# Fitting an antibody to a charged face of a DUF4019 protein

How do you grip a surface that water already suits so well? This site on a DUF4019 domain-containing protein from Bacteroidota mixes acidic and basic side chains along a helical stretch, beside a small aromatic and aliphatic patch. A binder has to replace the water around any charge it buries, without pressing like charges together.

The target sequence is: MKKILLLSLLTFLTHYSYCQSTPESIVAEFFKEYPKGPAKAVETLYATNPWSTRNRDGIEQIKSEVNKLTLDYVGKYHGYEPITKRHAGNSFALHSYLVRYDRQPLRFTFEFYKADDKWIVYAFKFDSNIDDELEESAKLNYFSSEPK

The starting binder is an antibody Fv: VH: EVQLQESGPSLVKPSQTLSLTCSVTGDSIDGVFWSWIRKFPGNKLEYMGYIFSPRLPSYHPSLKSRISITRDTSKNQHYLQLSSVTTEDTATYYCANNRNLYWGEGTLVTVSA VL: DIVLTQSPATLSVTPGDSVSLSCRASQSVGRSQHWYQQKSHESPRLLIKYGTTRVSGIPSRFSGSGSGTDFTLSINSVETEDFGMYFCQQNFSQLDTFGGGTKLEIK

Backbone model:
Amino acid sequence: MKKILLLSLLTFLTHYSYCQSTPESIVAEFFKEYPKGPAKAVETLYATNPWSTRNRDGIEQIKSEVNKLTLDYVGKYHGYEPITKRHAGNSFALHSYLVRYDRQPLRFTFEFYKADDKWIVYAFKFDSNIDDELEESAKLNYFSSEPK
Amino acid sequence: EVQLQESGPSLVKPSQTLSLTCSVTGDSIDGVFWSWIRKFPGNKLEYMGYIFSPRLPSYHPSLKSRISITRDTSKNQHYLQLSSVTTEDTATYYCANNRNLYWGEGTLVTVSA
Amino acid sequence: DIVLTQSPATLSVTPGDSVSLSCRASQSVGRSQHWYQQKSHESPRLLIKYGTTRVSGIPSRFSGSGSGTDFTLSINSVETEDFGMYFCQQNFSQLDTFGGGTKLEIK
Repeated sequence: MKKILLLSLLTFLTHYSYCQSTPESIVAEFFKEYPKGPAKAVETLYATNPWSTRNRDGIEQIKSEVNKLTLDYVGKYHGYEPITKRHAGNSFALHSYLVRYDRQPLRFTFEFYKADDKWIVYAFKFDSNIDDELEESAKLNYFSSEPK
Repeated sequence: EVQLQESGPSLVKPSQTLSLTCSVTGDSIDGVFWSWIRKFPGNKLEYMGYIFSPRLPSYHPSLKSRISITRDTSKNQHYLQLSSVTTEDTATYYCANNRNLYWGEGTLVTVSA
Repeated sequence: DIVLTQSPATLSVTPGDSVSLSCRASQSVGRSQHWYQQKSHESPRLLIKYGTTRVSGIPSRFSGSGSGTDFTLSINSVETEDFGMYFCQQNFSQLDTFGGGTKLEIK
């Protein structure tokens, strides 16, 4: 009866994932799709949000921007790693990631909202400001021994 | 209101380096692609390249051997340098951003002896 | 590079006429296509972004349609201030490209 139990577990896992997606699972799916097509990964990301069509131009703008991160421009994509996670209460989350390319890293920032029981994408953006921020952070923390 | 203004010499001799400044006033938007575009006599537009802050430029392949796009965040400025110019580089030069699709007023640069 | 072909090169019309300008891409650009107006000695003025979205402050006589490879700018009842050059742009690929333009002139 392992076949019946395995089938039940598979059905439960797929149903659970659909009904209770987490910020982390949404990000993992995004970066799974990202190297196959960055603009499509953004489209799929915003498909978690049924209200996203009210900002179609904003979605198209970010799709245009990620399409400029080509092999000839940034080099190969090598994966992602977390920088920080922040919450406003239990229902709004900000997750940022270091995205590694041959030429330099970028920071990808995801914001998520849970109005009831389902997490959706609220915002997505990226930037290249990590080095300036680290340099400034080093100055501000020069005489502090206590992390916050 | 964001405003973009190009500045630099209006006349450059062949073989010299053309240097232009784009000054941005109003708001600065980090994570924006800043571009240089030129319009030739006869109304042909050419996208020359861009910089995505702070370090990583991208250039049109036909220009990559003689173009440099840089920025200075403390002055909120972007720069174009085009070396070894010829009369075929005579054009109106614009700076622009990709996010809001804003263009500067443009500056005419004539390359002649 | 993605080539944008605008047609016709010139439209000669009388104020009050309705016109359509064509922009065709050599490969799909999705909705990442934009329309500009440029009058003599002015910077390009954005009219339509992302194929169909009229920019705030642009008169309702301007409209955009299409996606993928075929895009149209329509001007219903041309007014005297509408004469000038019209450019299409794509920003789908790494390097933006522009059409050759359509000149709208008085007949």

All structures and binding outcomes here are computed predictions, and none comes from an assay. Binder residues carry HC or LC for heavy or light chain, while unprefixed residues belong to the target. Numbering runs sequentially along each chain, without an antibody scheme. Each design is compared with the parent, the best design so far.

## The heavy-chain loops

The first design puts isoleucine in place of HC Leu56, a CDR-H2 residue that lies against Tyr73, Val74, Arg103 and Gln104 and hydrogen-bonds to Tyr73 through its backbone. How does this edit rate for binding?

Prediction: Neutral, most likely, so the parent stays. Isoleucine loses only the Val74 contact, suggesting that either aliphatic shape fits here.

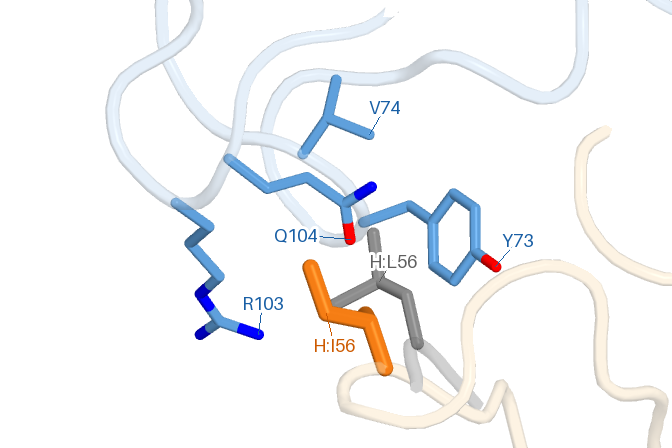
Isoleucine in place of HC Leu56 beside Tyr73, Val74, Arg103 and Gln104, with the old side chain gray, the new one orange and target residues blue. The close-ups each come from a single predicted structure, whose polar contacts are dashed; a bond that most other predictions lack is treated as absent in the text.

Next come lysine in place of HC Leu56, asparagine in place of HC Arg99 and isoleucine in place of LC Phe92. The arginine rests on Gln61 and forms a salt bridge with Glu65, while the phenylalanine's backbone bonds to Asn67. Which way does binding move?

Prediction: Downward. Lysine bonds to the Asp72 backbone but brings positive charge close to Arg103. Asparagine bonds to Ser64 and gives up the salt bridge, and isoleucine loses the Asn67 bond. Any of these edits could contribute.

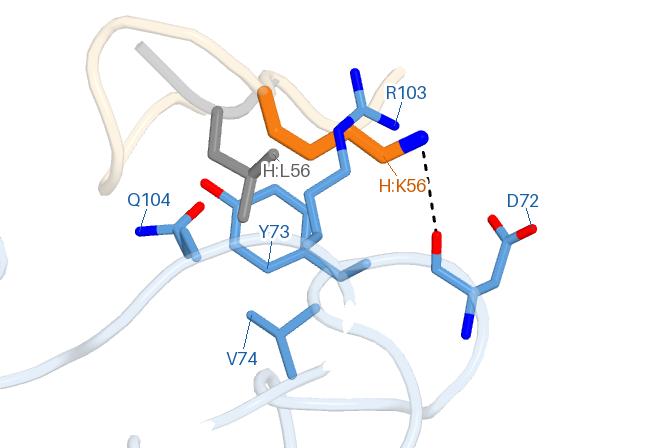
Lysine in place of HC Leu56, near Asp72, Tyr73 and Arg103.

Another design has serine in place of HC Arg99, the partner of Gln61 and Glu65, and isoleucine in place of LC Leu95, which has no lasting target contact. Is it a stronger binder?

Prediction: No, it binds about as well, and the parent stays. Serine hydrogen-bonds to Glu65 and, through its backbone, to Gln61, which HC Asn100 also engages. Isoleucine stays out of contact. The new bonds may offset the lost salt bridge.

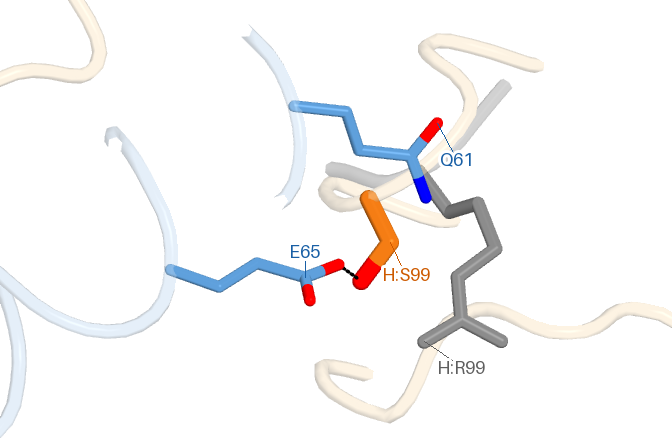
Serine in place of HC Arg99, with Gln61 and Glu65.

## The helical face, from Arg56 to Lys68

Now take glutamine in place of HC Tyr50 and aspartate in place of LC Arg31. The tyrosine lies against Lys68 and Tyr73 and bonds to the Lys68 backbone. The arginine touches Glu60 and the similarly charged Arg56. How does this pair rate?

Prediction: Harmful to binding, most likely. Glutamine only grazes Lys68, and aspartate exchanges one like-charge encounter for another, with Glu60. Lost aromatic packing and acid repulsion are both plausible costs.

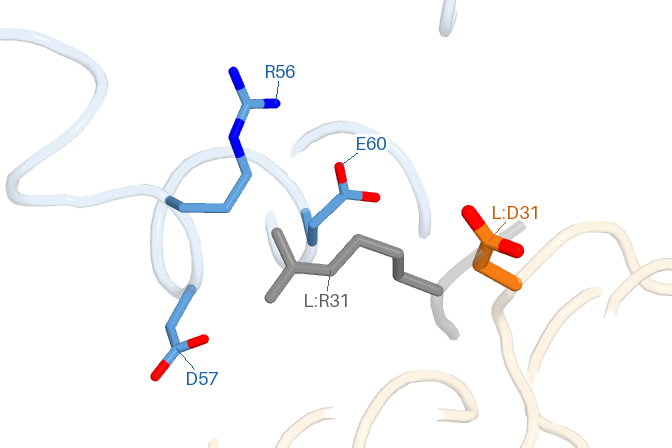
Aspartate in place of LC Arg31, with Arg56, Asp57 and Glu60.

The next design combines proline in place of HC Leu56, lysine in place of HC Arg99 and tyrosine in place of LC Asn91. The leucine's backbone bonds to Tyr73, the arginine pairs with Glu65, and the asparagine holds Ser64 through backbone and side chain. In which direction does binding change?

Prediction: Steeply downward. No reliable bound arrangement emerges, so contacts cannot explain the result. Proline restricts the backbone and tyrosine might crowd Ser64, but these are guesses.

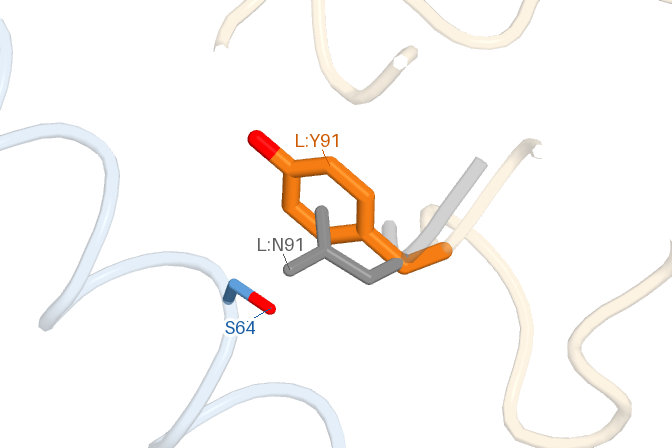
Tyrosine in place of LC Asn91 near Ser64, with the variant laid onto the parent's pose.

A single edit puts aspartate in place of LC Tyr50, whose ring lies across Asp57, Glu60 and Gln61. Does this make a stronger binder?

Prediction: No, a far weaker one. The binder's placement on the target becomes uncertain. The edit probably both removes a broad packing surface and pushes negative charge toward an acidic patch.

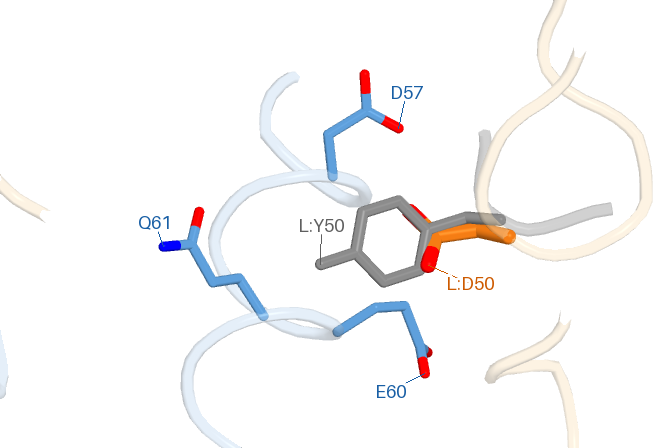
Aspartate in place of LC Tyr50, with Asp57, Glu60 and Gln61.

## The Tyr73 and Phe126 patch and its surroundings

Consider leucine in place of HC Phe52, aspartate in place of LC Gly30 and glutamate in place of LC Val55. The phenylalanine covers Leu106, Phe126, Asp127 and Ser128, while neither light-chain residue consistently touches the target. How does the combination rate?

Prediction: Beneficial to binding, most likely, and it becomes the parent. LC Asp30 forms a salt bridge with Lys63, despite sitting near Glu60. Leucine only brushes the patch, glutamate finds no partner, and the HC Arg55 backbone gains a bond to Arg103. The salt bridge is an appealing explanation, but no design isolates it.

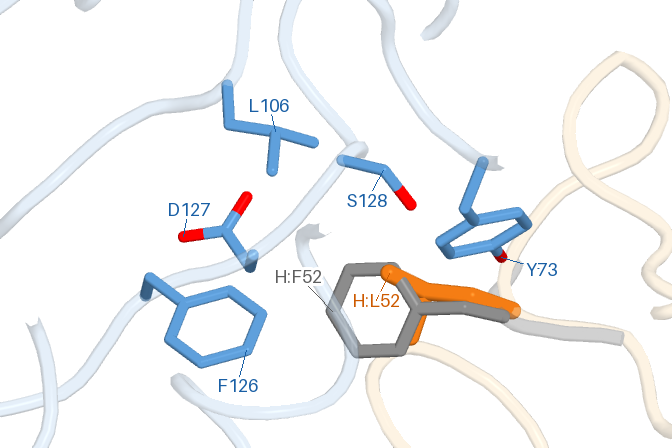
Leucine in place of HC Phe52, among Tyr73, Leu106, Phe126, Asp127 and Ser128.

This parent receives serine in place of HC Leu52, aspartate in place of HC Ser53 and arginine in place of LC Ser93. The leucine skims the patch, HC Ser53 lightly touches Gln104 and Ser128, and the LC Ser93 backbone bonds to Lys68. Which way does binding go?

Prediction: Far downward. The binder shifts on the target. The new serine bonds to Tyr73, aspartate grazes Asp127 and its neighbours, and arginine leans on Asn67. Bonds from CDR-L3 to Lys68 and Thr70 disappear, so disruption of that loop's hold may be part of the cost.

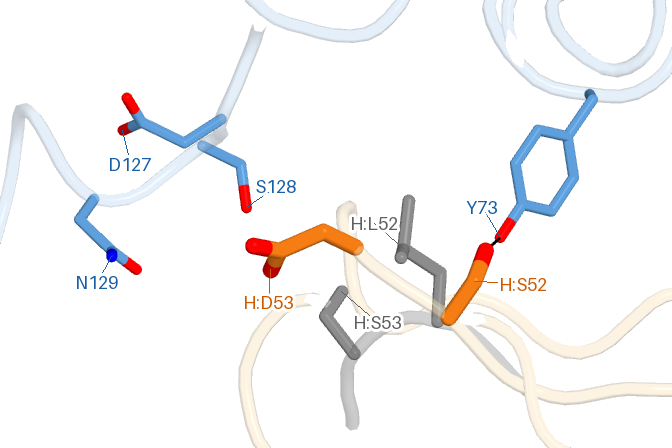
Aspartate in place of HC Ser53 and serine in place of HC Leu52 near Tyr73 and Asp127, with the parent laid onto the new pose.

Another design has phenylalanine in place of HC Ser53, leucine in place of HC Ser58 and glutamate in place of LC Ser93. These serines respectively brush Gln104 and Ser128, rest on Tyr73, and bond to Lys68. Is this a stronger binder?

Prediction: No, a weaker one. Phenylalanine spreads over Tyr73, Val74, Gln104, Leu106 and Ser128, and leucine keeps the Tyr73 contact, but glutamate loses touch with the target. The added packing apparently fails to cover some other cost, perhaps that lost bond.

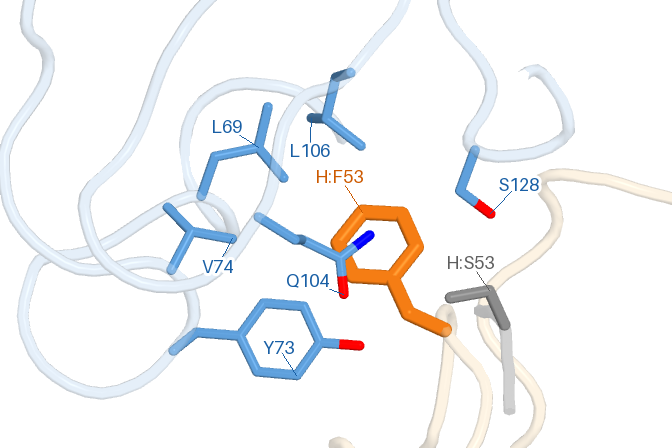
Phenylalanine in place of HC Ser53, with Tyr73, Val74, Gln104, Leu106 and Ser128.

Over in CDR-H3, tryptophan goes in place of HC Asn98, which makes glancing contact with Ser64 and Lys68. How does this edit rate?

Prediction: Harmful to binding, most likely. For all its size, tryptophan merely grazes Gln61. A small polar residue seems better suited to this polar stretch of helix.

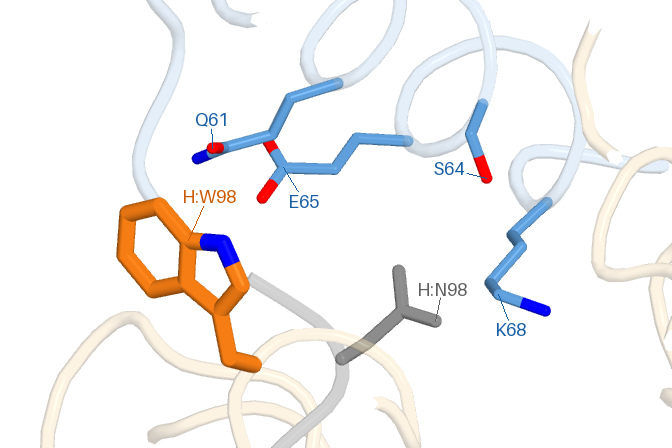
Tryptophan in place of HC Asn98, with Gln61, Ser64, Glu65 and Lys68.

Alanine in place of HC Ser58 removes a hydroxyl from a residue resting on Tyr73. Does binding move up or down?

Prediction: No directional change, and the parent stays. Alanine still meets Tyr73, suggesting that this contact does not need the hydroxyl. Lys68 gains a bond with HC Tyr50 and loses its bond with LC Ser93.

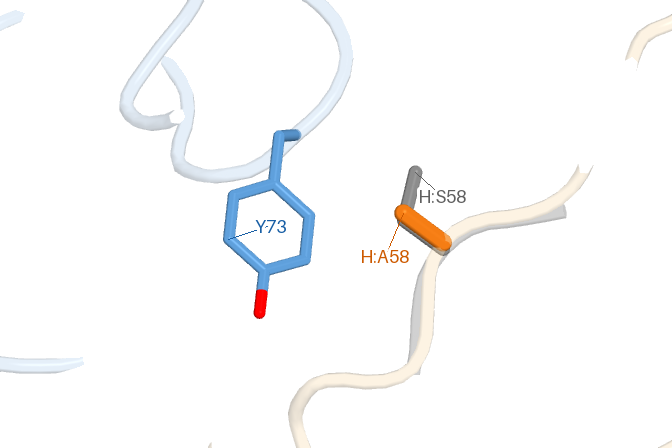
Alanine in place of HC Ser58, beside Tyr73.

Next, CDR-H2 takes isoleucine in place of HC Leu52, tryptophan in place of HC Leu56 and glutamate in place of HC Pro57. HC Leu52 skims the patch, HC Leu56 nestles against Tyr73, Arg103 and Gln104, and the proline brushes Tyr73 and Arg103. Is the result a stronger binder?

Prediction: No, a far weaker one. There is no dependable model of the complex to inspect. Tryptophan may be too bulky for its position, but the other edits could equally be responsible.

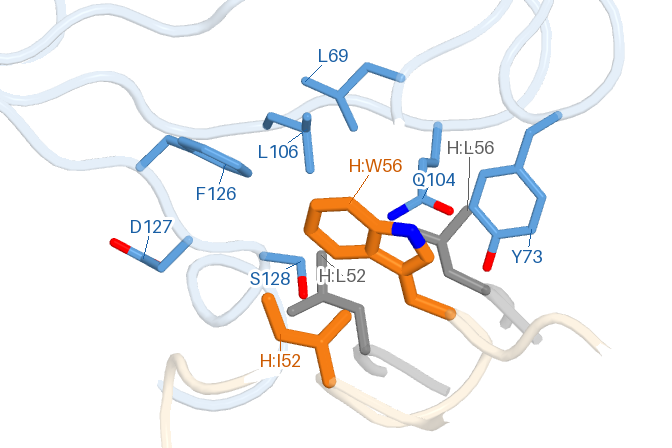
Tryptophan in place of HC Leu56 and isoleucine in place of HC Leu52, with Tyr73, Gln104, Leu106 and Phe126.

Another design puts phenylalanine back in place of HC Leu52 and alanine in place of HC Pro57. Both outgoing residues touch Tyr73 only lightly. How do these edits rate?

Prediction: Beneficial to binding, most likely, and both pass into the new parent. Phenylalanine settles against Tyr73, Phe126 and Asp127, while alanine grazes Tyr73. HC Phe52 and HC Ser53 now hydrogen-bond to Tyr73, and HC Tyr50 regains the Lys68 backbone. The ring may fill the patch while removing proline lets the loop adjust, though their shares cannot be separated.

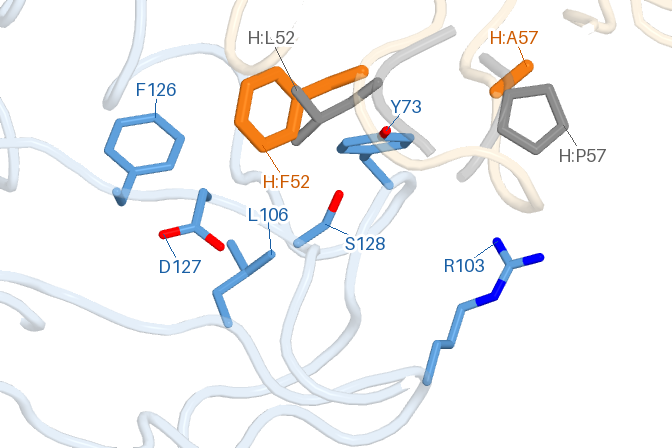
Phenylalanine in place of HC Leu52 and alanine in place of HC Pro57, with Tyr73, Arg103, Phe126 and Asp127.

## CDR-H3 and the light-chain loops

Serine in place of HC Arg99 now appears alone, in a parent whose arginine leans on Gln61. Which way does binding change?

Prediction: Downward. Serine only brushes Gln61 and Ser64, without the bonds it makes in the earlier design. HC Ser53, HC Ser58 and HC Asn98 also lose bonds to Tyr73, Asp72 and Ser64, respectively. Serine may be tolerable here only when it finds replacement bonds.

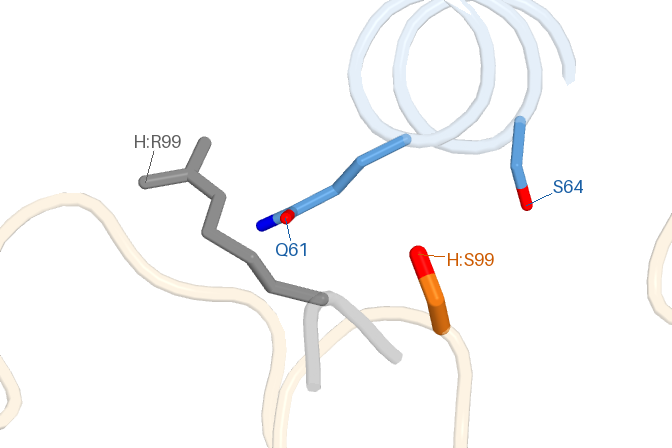
Serine in place of HC Arg99 near Gln61 and Ser64, with the parent laid onto the new pose.

Valine in place of LC Gln33 alters a CDR-L1 residue with no persistent target contact. Is this a stronger binder?

Prediction: No, it binds about as well, and the parent stays. Valine also sits away from the target, which probably explains the indifference.

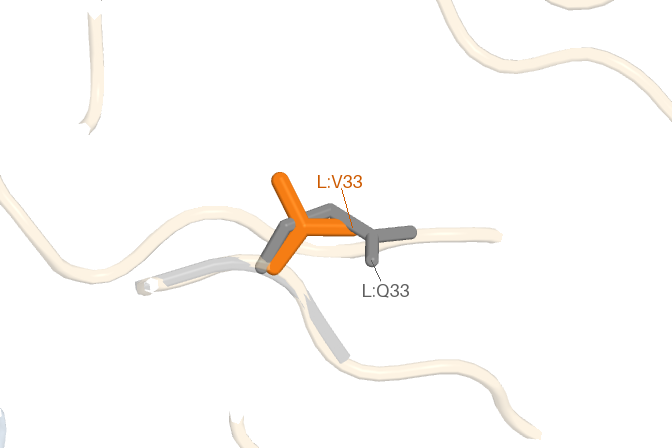
Valine in place of LC Gln33, with no target residue near enough to draw.

Alanine in place of LC Gln94 shortens a side chain that touches and hydrogen-bonds to Thr70, on a residue whose backbone bonds to Lys68. How does this edit rate?

Prediction: Beneficial to binding, most likely, and it is carried forward. Alanine gives up Thr70 but keeps the backbone bond and tucks against Lys68, as HC Asn98 now does too. A closer fit around that lysine seems worth more than the Thr70 contacts.

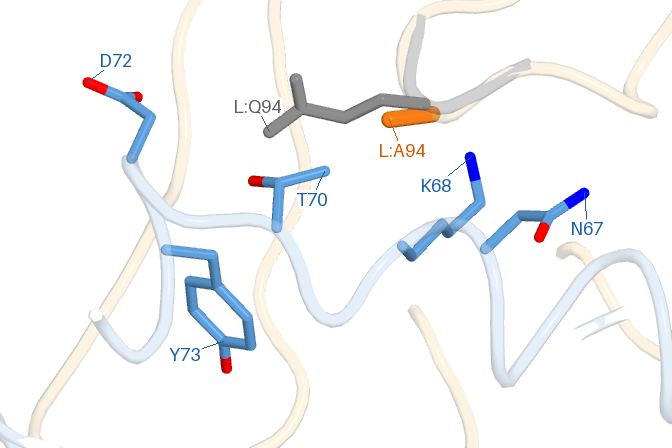
Alanine in place of LC Gln94, with Asn67, Lys68 and Thr70.

## The whole interface

This last design is the best overall, and is predicted to bind far better than the start. It carries HC Ala57, LC Asp30, LC Glu55 and LC Ala94.

Its sequence is: VH: EVQLQESGPSLVKPSQTLSLTCSVTGDSIDGVFWSWIRKFPGNKLEYMGYIFSPRLASYHPSLKSRISITRDTSKNQHYLQLSSVTTEDTATYYCANNRNLYWGEGTLVTVSA VL: DIVLTQSPATLSVTPGDSVSLSCRASQSVDRSQHWYQQKSHESPRLLIKYGTTRESGIPSRFSGSGSGTDFTLSINSVETEDFGMYFCQQNFSALDTFGGGTKLEIK

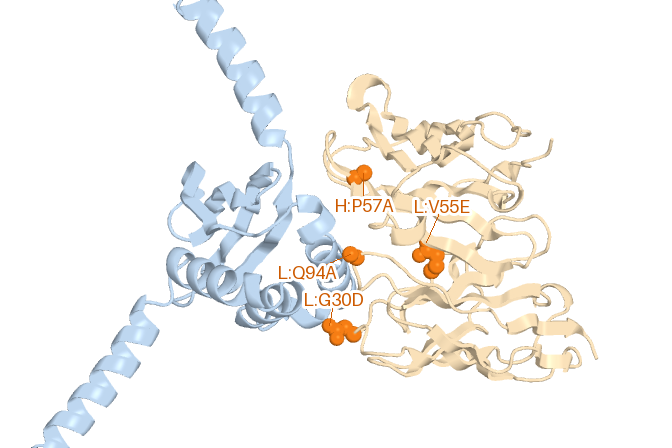
The final complex, with the target pale blue, the binder pale orange and side chains that differ from the start as orange spheres.

The predictions favor a binder that surrounds Lys68, with aromatic rings at HC Phe33 and HC Tyr50, an acid at LC Asp96, and small residues at LC Ala94 and HC Asn98. Around Tyr73 and Phe126, they favor aromatic HC Phe52, hydrogen bonds from the CDR-H2 backbone, and leucine or isoleucine at HC position 56.

Along the helix, the modelled interface relies on the LC Tyr50 ring over Asp57, Glu60 and Gln61, and on HC Arg99 reaching Gln61 and Glu65. LC Asp30 pairs with Lys63 and HC Arg55 with Asp131, though neither pairing is tested alone.

The predictions argue against an acid at LC position 50 and tryptophan at HC position 98. Less certainly, because those edits come in groups, they disfavor lysine, proline or tryptophan at HC position 56, and charged residues in place of LC Ser93.